# Side-chain replacements in a minibinder against a phage head-tail adaptor

The target was a phage head-tail adaptor from Deinococcus.

Target sequence: MRLSPGMLTSTCQVLAQVKGPPDRLGQSVTTWQPQGQPVPCAAFPASERTLRRAGLLGVKVSKEVYLNGIDLNPARHRLVVDGVTYTVTDVQEWDGYTLAMVVSV

Starting minibinder: SEEEVERYLEFQLSFVRLAIRKKGPGSPEIQRQRRRLERQKRIKLAEYDREIRRLRRAGRRRRLRRAKRRVEEKFDRAIEKVAELVREARRQ

Co-folded model of the target and the binder:
């Protein structure tokens, strides 16, 4: 079942991990840079079911973020929603949308 | 699948709770969400009915009818929950 675009009333900026050029000692600074334009999303407090699952798996989750058609990698992506930067701890693909489990940085 | 329906209904209820919190129980967004749930229920049940008609084996049809009833119950509980959330919010 697909999500109505009118229900995605927040916006999400995806950040990608980027390595800067190496310095004189061969070390690179890792930064988080915008990937693409902000996309529509809906963000909600993590459900009781989600919190229980996260507890059993030993991961932290505070919000569920619904997005259309975005390929997310928890190791390489962060999300900015309503001015708050989040680490992605799990990604689920559903029929026509992506659900990201996140926690604030 | 039934798991897809459950996730969709969780999303819809989360949206209603947020709309009540931010805009109040009288917000037109809530009535729009109730109508959307009713429409999606009809669409989803019609999909089950079409698939049941395609099946040749009675055992497969019976299993799909049971799945259809479970999905109908999930939609009905969600629609009632919307009404309950509105009533609770109006009492406060």
């Amino acid at each position: 079942m697909r999500l109505s675009p009118g229900m995605l009333t927040s916006t999400c900026q995806v950040l990608a991990q980027v390595k800067g050029p190496p310095d004189r000692l061969g070390q690179s600074v890792t930064t988080w840079q915008p990937q693409g334009q902000p996309v529509p999303c809906a963000a909600f407090p993590a459900s009781e079911r989600t919190l229980r699952r996260a507890g059993l798996l030993g991961v932290k989750v505070s919000k569920e973020v619904y997005l259309n058609g975005i390929d997310l990698n928890p190791a390489r992506h962060r999300l900015v929603v309503d001015g708050v930067t989040y680490t992605v701890t799990d990604v689920q693909e559903w029929d026509g949308y992506t659900l990201a489990m996140v926690v604030s940085v | 699948s039934e798991e897809e329906v459950e996730r969709y209904l969780e999303f819809q209820l989360s949206f209603v709770r947020l709309a009540i919190r931010k805009k109040g129980p009288g917000s037109p967004e809530i009535q729009r969400q109730r109508r959307r749930l009713e429409r999606q229920k009809r669409i989803k049940l019609a999909e089950y009915d079409r698939e049941i008609r395609r099946l040749r084996r009675a055992g497969r049809r019976r299993r799909l009818r049971r799945a259809k009833r479970r999905v109908e119950e999930k939609f009905d509980r969600a629609i009632e929950k919307v009404a309950e959330l509105v009533r609770e919010a109006r009492r406060q």

All structures and binding effects described here were predicted rather than measured, and they may be mistaken.

## Glu6Asp, Glu10Met and Phe15Asp

The first candidate combined Glu6Asp, Glu10Met and Phe15Asp, and scored far below the starting sequence, which remained the working design. On the binder's first helix, Glu6 and Glu10 had formed salt bridges with target Arg49, while Phe15 had rested against target Met7 and Phe44. The candidate could not be placed reliably on the target. A carboxylate beside those nonpolar residues was plausibly costly, although the three effects could not be separated.

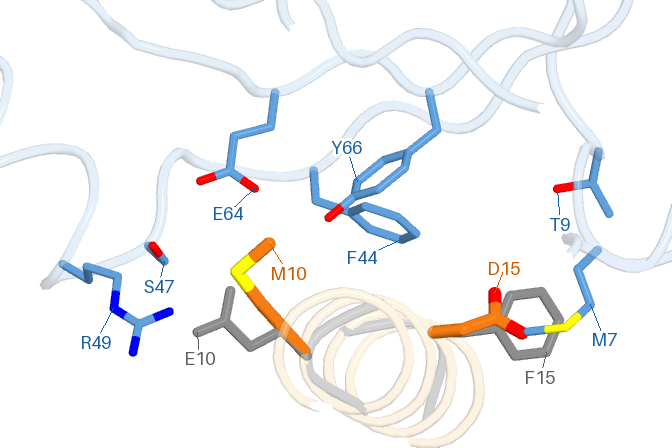
Glu10Met and Phe15Asp laid onto the earlier pose, with old side chains in gray, new ones in orange, and target residues including Met7, Phe44 and Arg49 in blue. Here and below, any dashes link polar atoms that lie close in one sampled model; a bond that most other predictions lack is treated as absent in the text.

## Glu4Asp and Ser14Ile

Together, Glu4Asp and Ser14Ile greatly reduced predicted binding. Binder Glu4 had lain against target Trp94 and Asp95, hydrogen bonding to the latter's backbone, and binder Ser14 had touched target Phe44. No dependable arrangement emerged. The shorter aspartate may have missed the backbone, or the branched, nonpolar isoleucine may have fitted poorly.

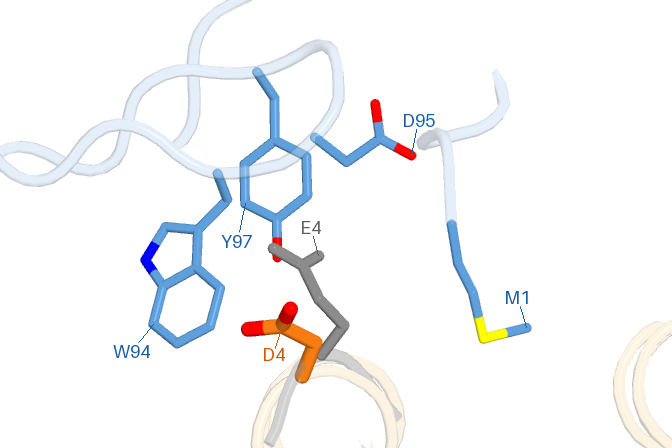
Glu4Asp superimposed on the earlier pose, near target Trp94, Asp95 and Tyr97.

## Arg7Ser

The Arg7Ser candidate scored below the working design. Binder Arg7 had formed a salt bridge with target Glu64, hydrogen bonded to Tyr66, and lain against Tyr66, Trp94, Tyr97 and Leu99. Serine hydrogen bonded to target Trp94 and Tyr97 but no longer reached Glu64, Tyr66 or Leu99. Among other shifts, binder Glu3 gained a salt bridge to target Arg53, while binder Glu10 lost its bridge to Arg49. The new contacts apparently did not offset the losses.

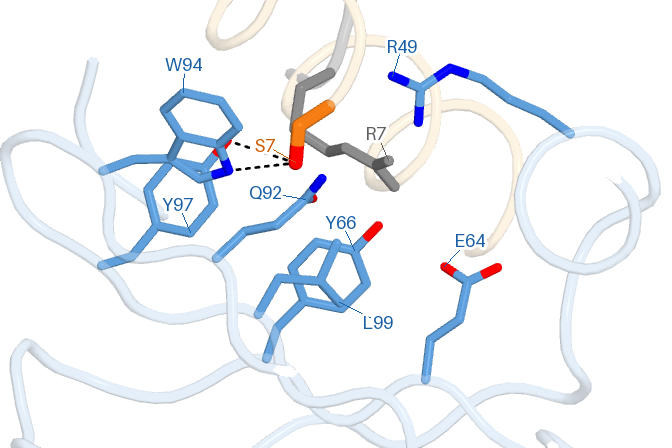
Arg7Ser among target Glu64, Tyr66, Trp94 and Tyr97.

## Ser14Lys

Ser14Lys alone sharply reduced predicted binding. The binder's serine had sat against target Phe44, but with lysine the complex was too uncertain to assign contacts. This position therefore appeared sensitive, perhaps because a long, positively charged side chain was hard to accommodate beside the ring.

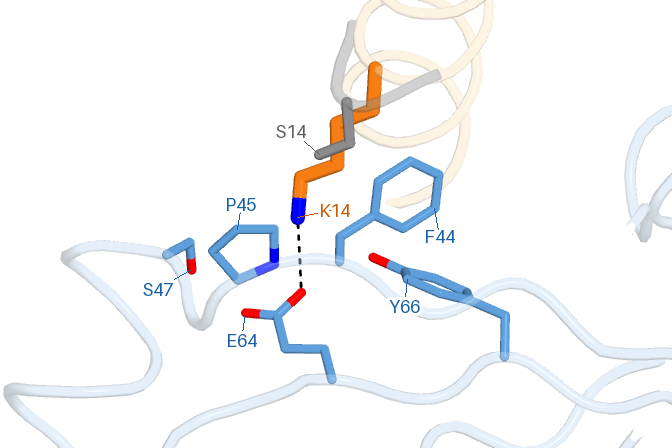
Ser14Lys beside target Phe44, Pro45 and Glu64.

## Val5Gly and Ser14Phe

With Val5Gly and Ser14Phe, the candidate scored far below the working design. Binder Val5 had only grazed target Met1, whereas Ser14 had contacted target Phe44, and no credible binding mode remained. Glycine may have destabilized the first helix, or phenylalanine may have been unsuitable at position 14 despite its aromatic neighbour.

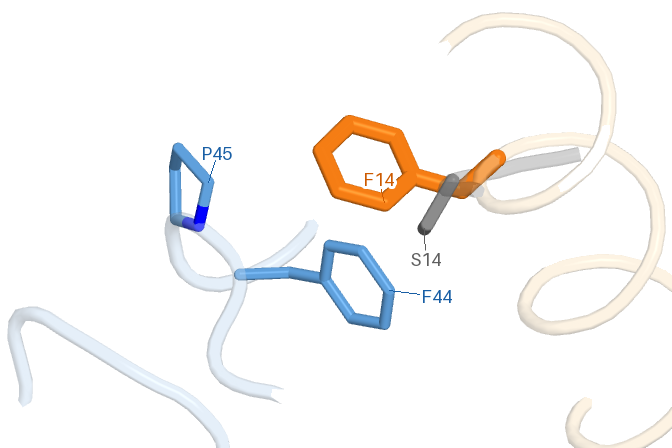
Ser14Phe next to target Phe44 and Pro45.

## Glu4Tyr, Arg7Leu and Tyr8Gln

The replacements Glu4Tyr, Arg7Leu and Tyr8Gln caused a large reduction in predicted binding. In the working design, Glu4 had engaged target Trp94 and Asp95, Arg7 had bonded to target Glu64 and Tyr66, and Tyr8 had leaned on target Met1. The new contacts were unresolved. Leucine could not have reproduced arginine's polar bonds, but any of the changes may have contributed.

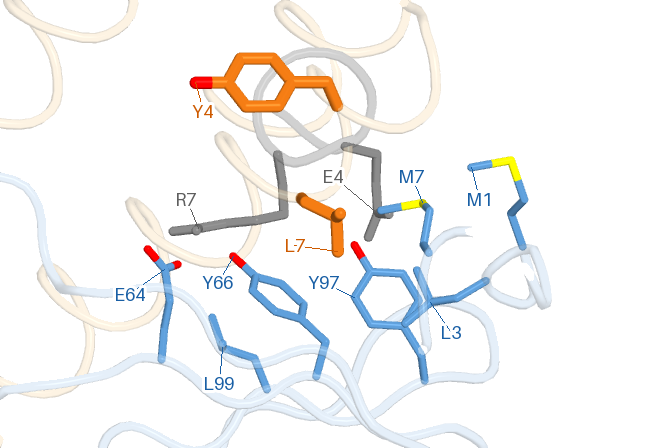
Arg7Leu and Glu4Tyr with target Met1, Glu64, Tyr66 and Tyr97.

## Glu4Asp, Arg7Gln and Ser14Ala

A candidate carrying Glu4Asp, Arg7Gln and Ser14Ala scored far below the working design. These replacements shortened the side chain that had reached target Asp95, removed the charge facing target Glu64, and deleted a hydroxyl beside target Phe44. Without a trustworthy model of the complex, contacts could not show which mattered.

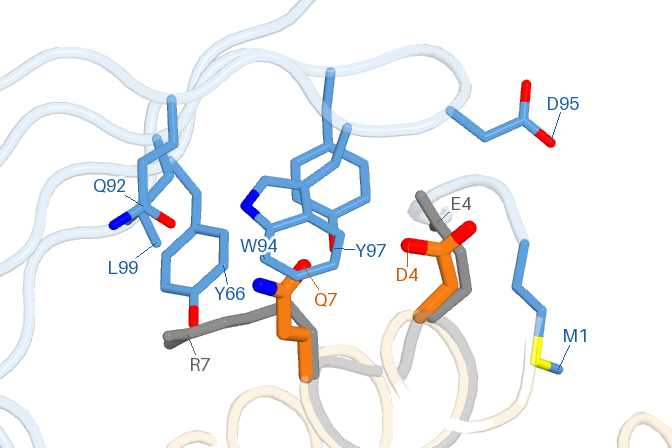
Arg7Gln and Glu4Asp overlaid on the earlier pose, with target Tyr66, Trp94, Asp95 and Tyr97.

## Arg7Gln

On its own, Arg7Gln improved predicted binding and entered the working design. Glutamine gave up the salt bridge to target Glu64 but kept the hydrogen bond to Tyr66 and the packing against Trp94 and Tyr97. Binder Glu10 exchanged its bridge to target Arg49 for contact with Ser47.

Both serine and glutamine had lost the Glu64 bridge, but only glutamine reached target Tyr66, suggesting that polar reach mattered more than charge. The preceding candidate's decline probably involved Glu4Asp, Ser14Ala or the combination of replacements.

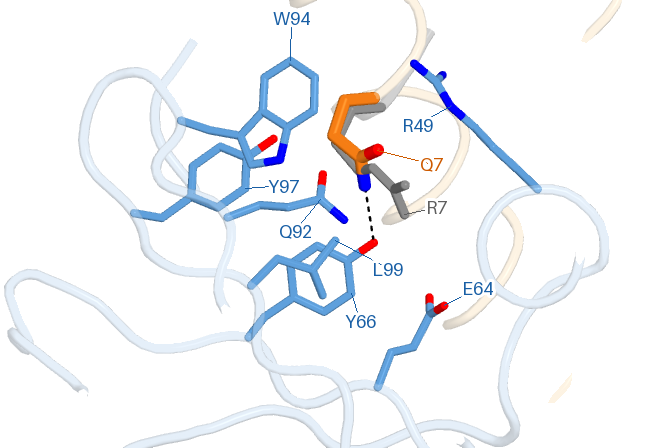
Arg7Gln among target Glu64, Tyr66, Trp94 and Tyr97.

## Glu10Lys

Glu10Lys reduced predicted binding and was not retained. Binder Glu10 had touched and hydrogen bonded to target Ser47. Lysine bonded to target Ser47 and Thr50 and formed a salt bridge with Glu64, so the contacts alone did not explain the result. A positive charge near target Arg49 was one possible cost.

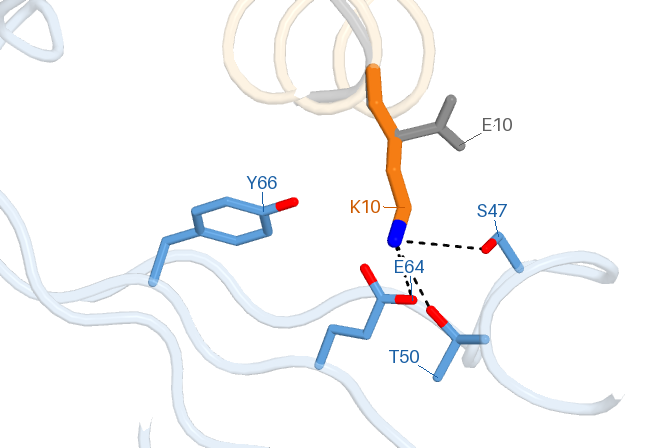
Glu10Lys near target Ser47, Thr50 and Glu64.

## Glu4Lys, Ser14Trp and Arg36Tyr

When Glu4Lys, Ser14Trp and Arg36Tyr were combined, predicted binding was greatly reduced. Binder Glu4 had bonded to the backbone of target Asp95 despite their like charges, and Ser14 had adjoined target Phe44. From the binder's second helix, Arg36 had hydrogen bonded to target Ser4 and touched Met7. The candidate had no well-defined placement, so any benefit from relieving repulsion at position 4 was apparently outweighed.

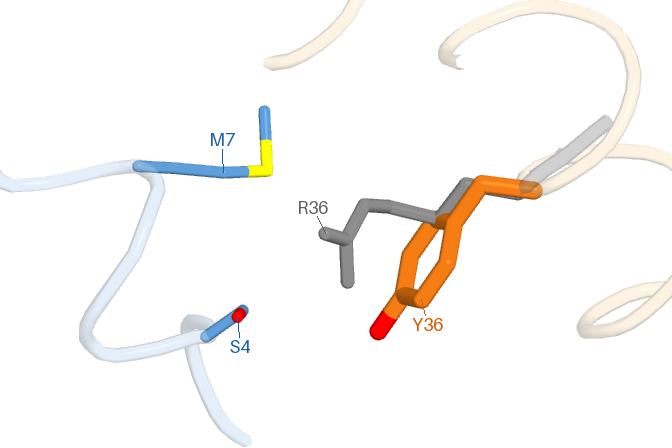
Arg36Tyr laid onto the earlier pose beside target Ser4 and Met7.

## Glu6Asp

Glu6Asp left predicted binding essentially unchanged, and the working design kept glutamate. The salt bridge from binder Glu6 to target Arg49 dwindled to a glancing contact with the shorter aspartate. That bridge thus seemed to contribute little, as is common for ion pairs that compete with water.

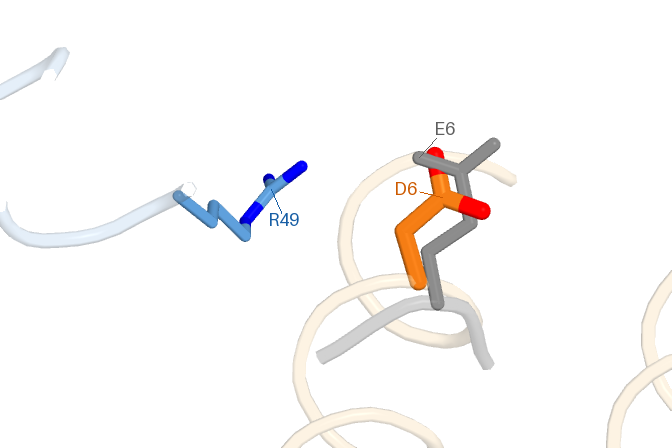
Glu6Asp opposite target Arg49.

## Phe11Asn and Gln33His

The pairing of Phe11Asn with Gln33His scored far below the working design. Binder Phe11 had nestled among target Leu3, Met7, Phe44 and Tyr66, while Gln33, on the second helix, had touched target Met7. The candidate's orientation was uncertain. Placing a small amide in a hydrophobic cluster was the likelier cause, though it was not isolated.

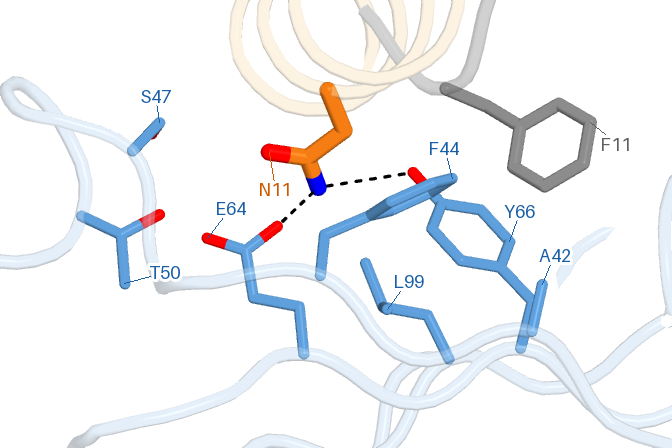
Phe11Asn with target Ala42, Phe44, Glu64 and Tyr66.

## Phe11Leu

After the single replacement Phe11Leu, predicted binding was severely reduced. The binder's ring had joined target Leu3 and Met7 on one side to Phe44 and Tyr66 on the other, and leucine yielded no convincing complex. Hydrophobicity alone therefore seemed insufficient, and the site probably required phenylalanine's size or flat aromatic face.

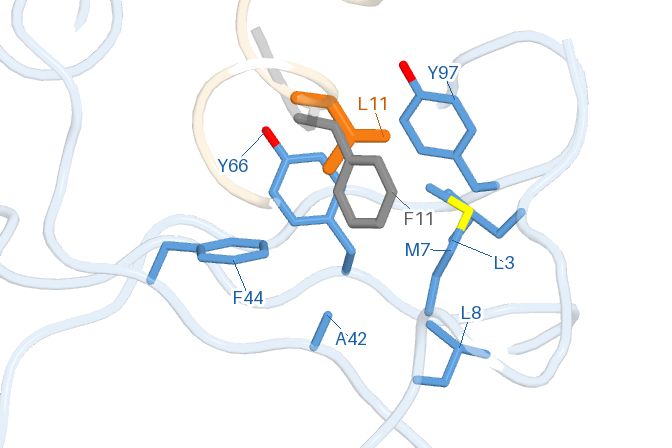
Phe11Leu amid target Leu3, Met7, Phe44 and Tyr66.

## Gln12Ala, Ser14Lys and Gln33Glu

Gln12Ala, Ser14Lys and Gln33Glu gave a candidate that scored far below the working design. Binder Ala12 lost most of glutamine's contact with target Met7, whereas position 33 kept its contact there. Lys14 stayed against target Phe44 and added a salt bridge to Glu64, and binder Glu10 regained its bridge to Arg49. However, binder Phe15 and Leu18 both parted from target Phe44. Given the result of Ser14Lys alone, lysine may have disturbed packing worth more than the new ion pairs.

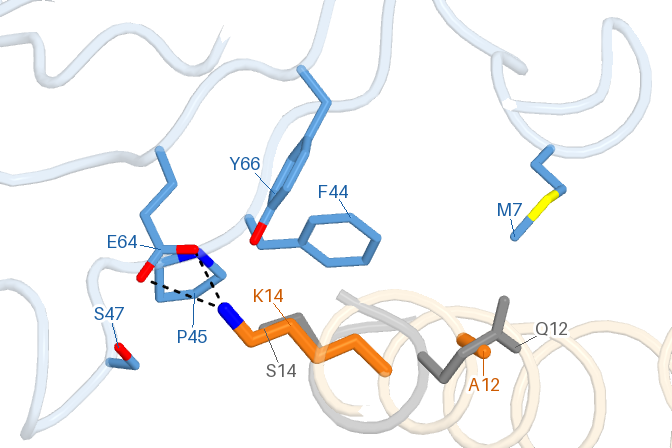
Ser14Lys and Gln12Ala with target Met7, Phe44 and Glu64.

## Ser14Gln and Phe15Tyr

Ser14Gln and Phe15Tyr together improved predicted binding, and both were carried forward. Binder Gln14 preserved serine's contact with target Phe44 and added hydrogen bonds to Glu64 and the Pro45 backbone. Binder Tyr15 kept phenylalanine's contact with target Met7 but not Phe44, and binder Phe11 gained contact with target Leu8.

A neutral amide could plausibly reach the polar groups around target Phe44 without the cost of burying lysine's charge. Neither replacement was tested alone, however, so the credit remained shared.

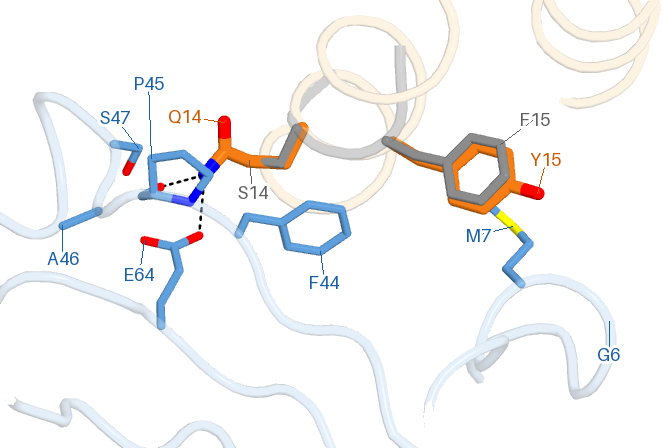
Ser14Gln and Phe15Tyr near target Met7, Phe44, Pro45 and Glu64.

## Glu10Asp, Leu18Gln and Arg77Gln

The candidate with Glu10Asp, Leu18Gln and Arg77Gln scored above the working design and succeeded it. Binder Asp10 kept the hydrogen bond to target Ser47 and settled against Arg49, although it lay near the like charge of Glu64. Binder Gln18 retained leucine's contact with target Phe44 and added a hydrogen bond to the Ala43 backbone. Position 77, on the binder's third helix, made no lasting target contact before or after, and Phe11 lost its contact with target Leu8. The added backbone bond offered a reasonable explanation, but no replacement was isolated.

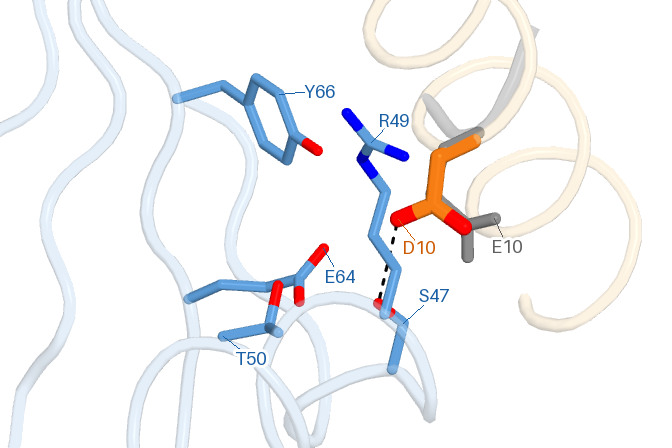
Glu10Asp beside target Ser47, Arg49 and Glu64.

## Glu3Tyr, Phe11Tyr and Gln14Leu

Combining Glu3Tyr, Phe11Tyr and Gln14Leu strongly reduced predicted binding. Binder Glu3 had paired with target Arg53 and touched Trp94, Phe11 had filled the hydrophobic cluster, and Gln14 had bonded to target Pro45 and Glu64. No reliable geometry was obtained. The replacements at positions 3 and 14 removed the groups behind those polar bonds, and Tyr11 may have buried a hydroxyl, so several causes were possible.

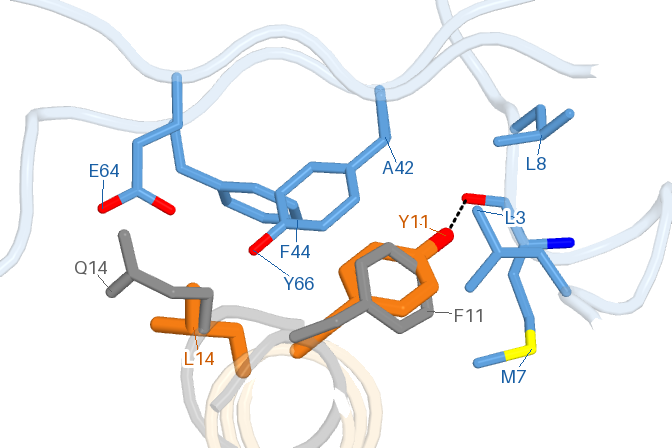
Phe11Tyr and Gln14Leu among target Leu3, Met7, Phe44, Glu64 and Tyr66.

## Phe11Asp

Phe11Asp scored far below the working design. The binder lost the ring that had met target Leu3, Met7, Phe44 and Tyr66, and its position on the target became indeterminate. Aspartate presumably left the site underfilled while bringing charge into nonpolar surroundings.

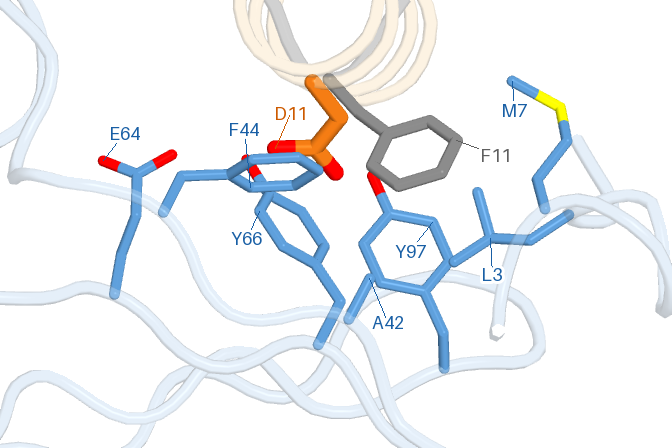
Phe11Asp superimposed on the earlier pose, with target Leu3, Met7, Phe44 and Tyr66.

## The final design and what the target favored

The best design carried Arg7Gln, Glu10Asp, Ser14Gln, Phe15Tyr, Leu18Gln and Arg77Gln. It scored far above the starting design in predicted binding, and its interface was modelled with confidence.

Final sequence: SEEEVEQYLDFQLQYVRQAIRKKGPGSPEIQRQRRRLERQKRIKLAEYDREIRRLRRAGRRRRLRRAKRRVEEKFDQAIEKVAELVREARRQ

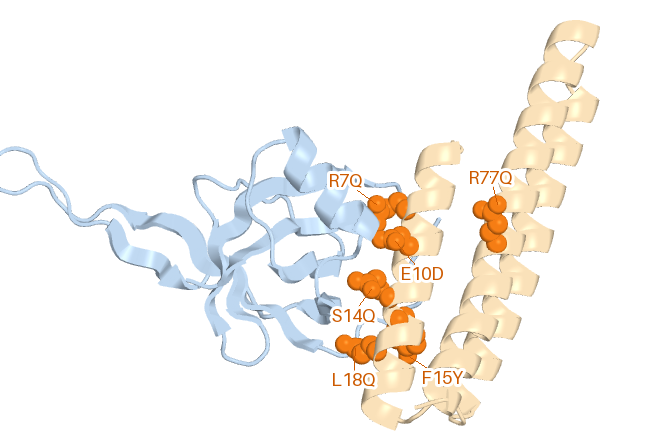
The whole final complex, with the target in pale blue, the binder in pale orange and side chains differing from the start as orange spheres.

The predictions favored an interface carried by the binder's first helix and centred on Phe11, set among target Leu3, Met7, Phe44 and Tyr66. Around it, they favored neutral polar side chains long enough both to pack and to hydrogen bond. Binder Gln7 reached target Tyr66 and Arg49 while lying against Trp94 and Tyr97. Binder Gln14 and Gln18 both contacted target Phe44 and bonded to the backbone on either side of it. Asp10 served as a hydrogen-bond partner for target Ser47, and Tyr15 covered target Met7. Of the retained replacements, only Arg7Gln was supported in isolation.

The predictions disfavored every tested departure from binder Phe11, even leucine, along with serine at position 7 and lysine at position 10 or 14. Nonpolar residues at position 14 and replacements of binder Glu4, which engaged target Trp94 and Asp95, also fared poorly, though only in combinations. Salt bridges were an unreliable guide: predicted binding fell in candidates that gained them and held or improved in others that lost them. Aromatic packing flanked by well-placed amides appeared to suit this target better.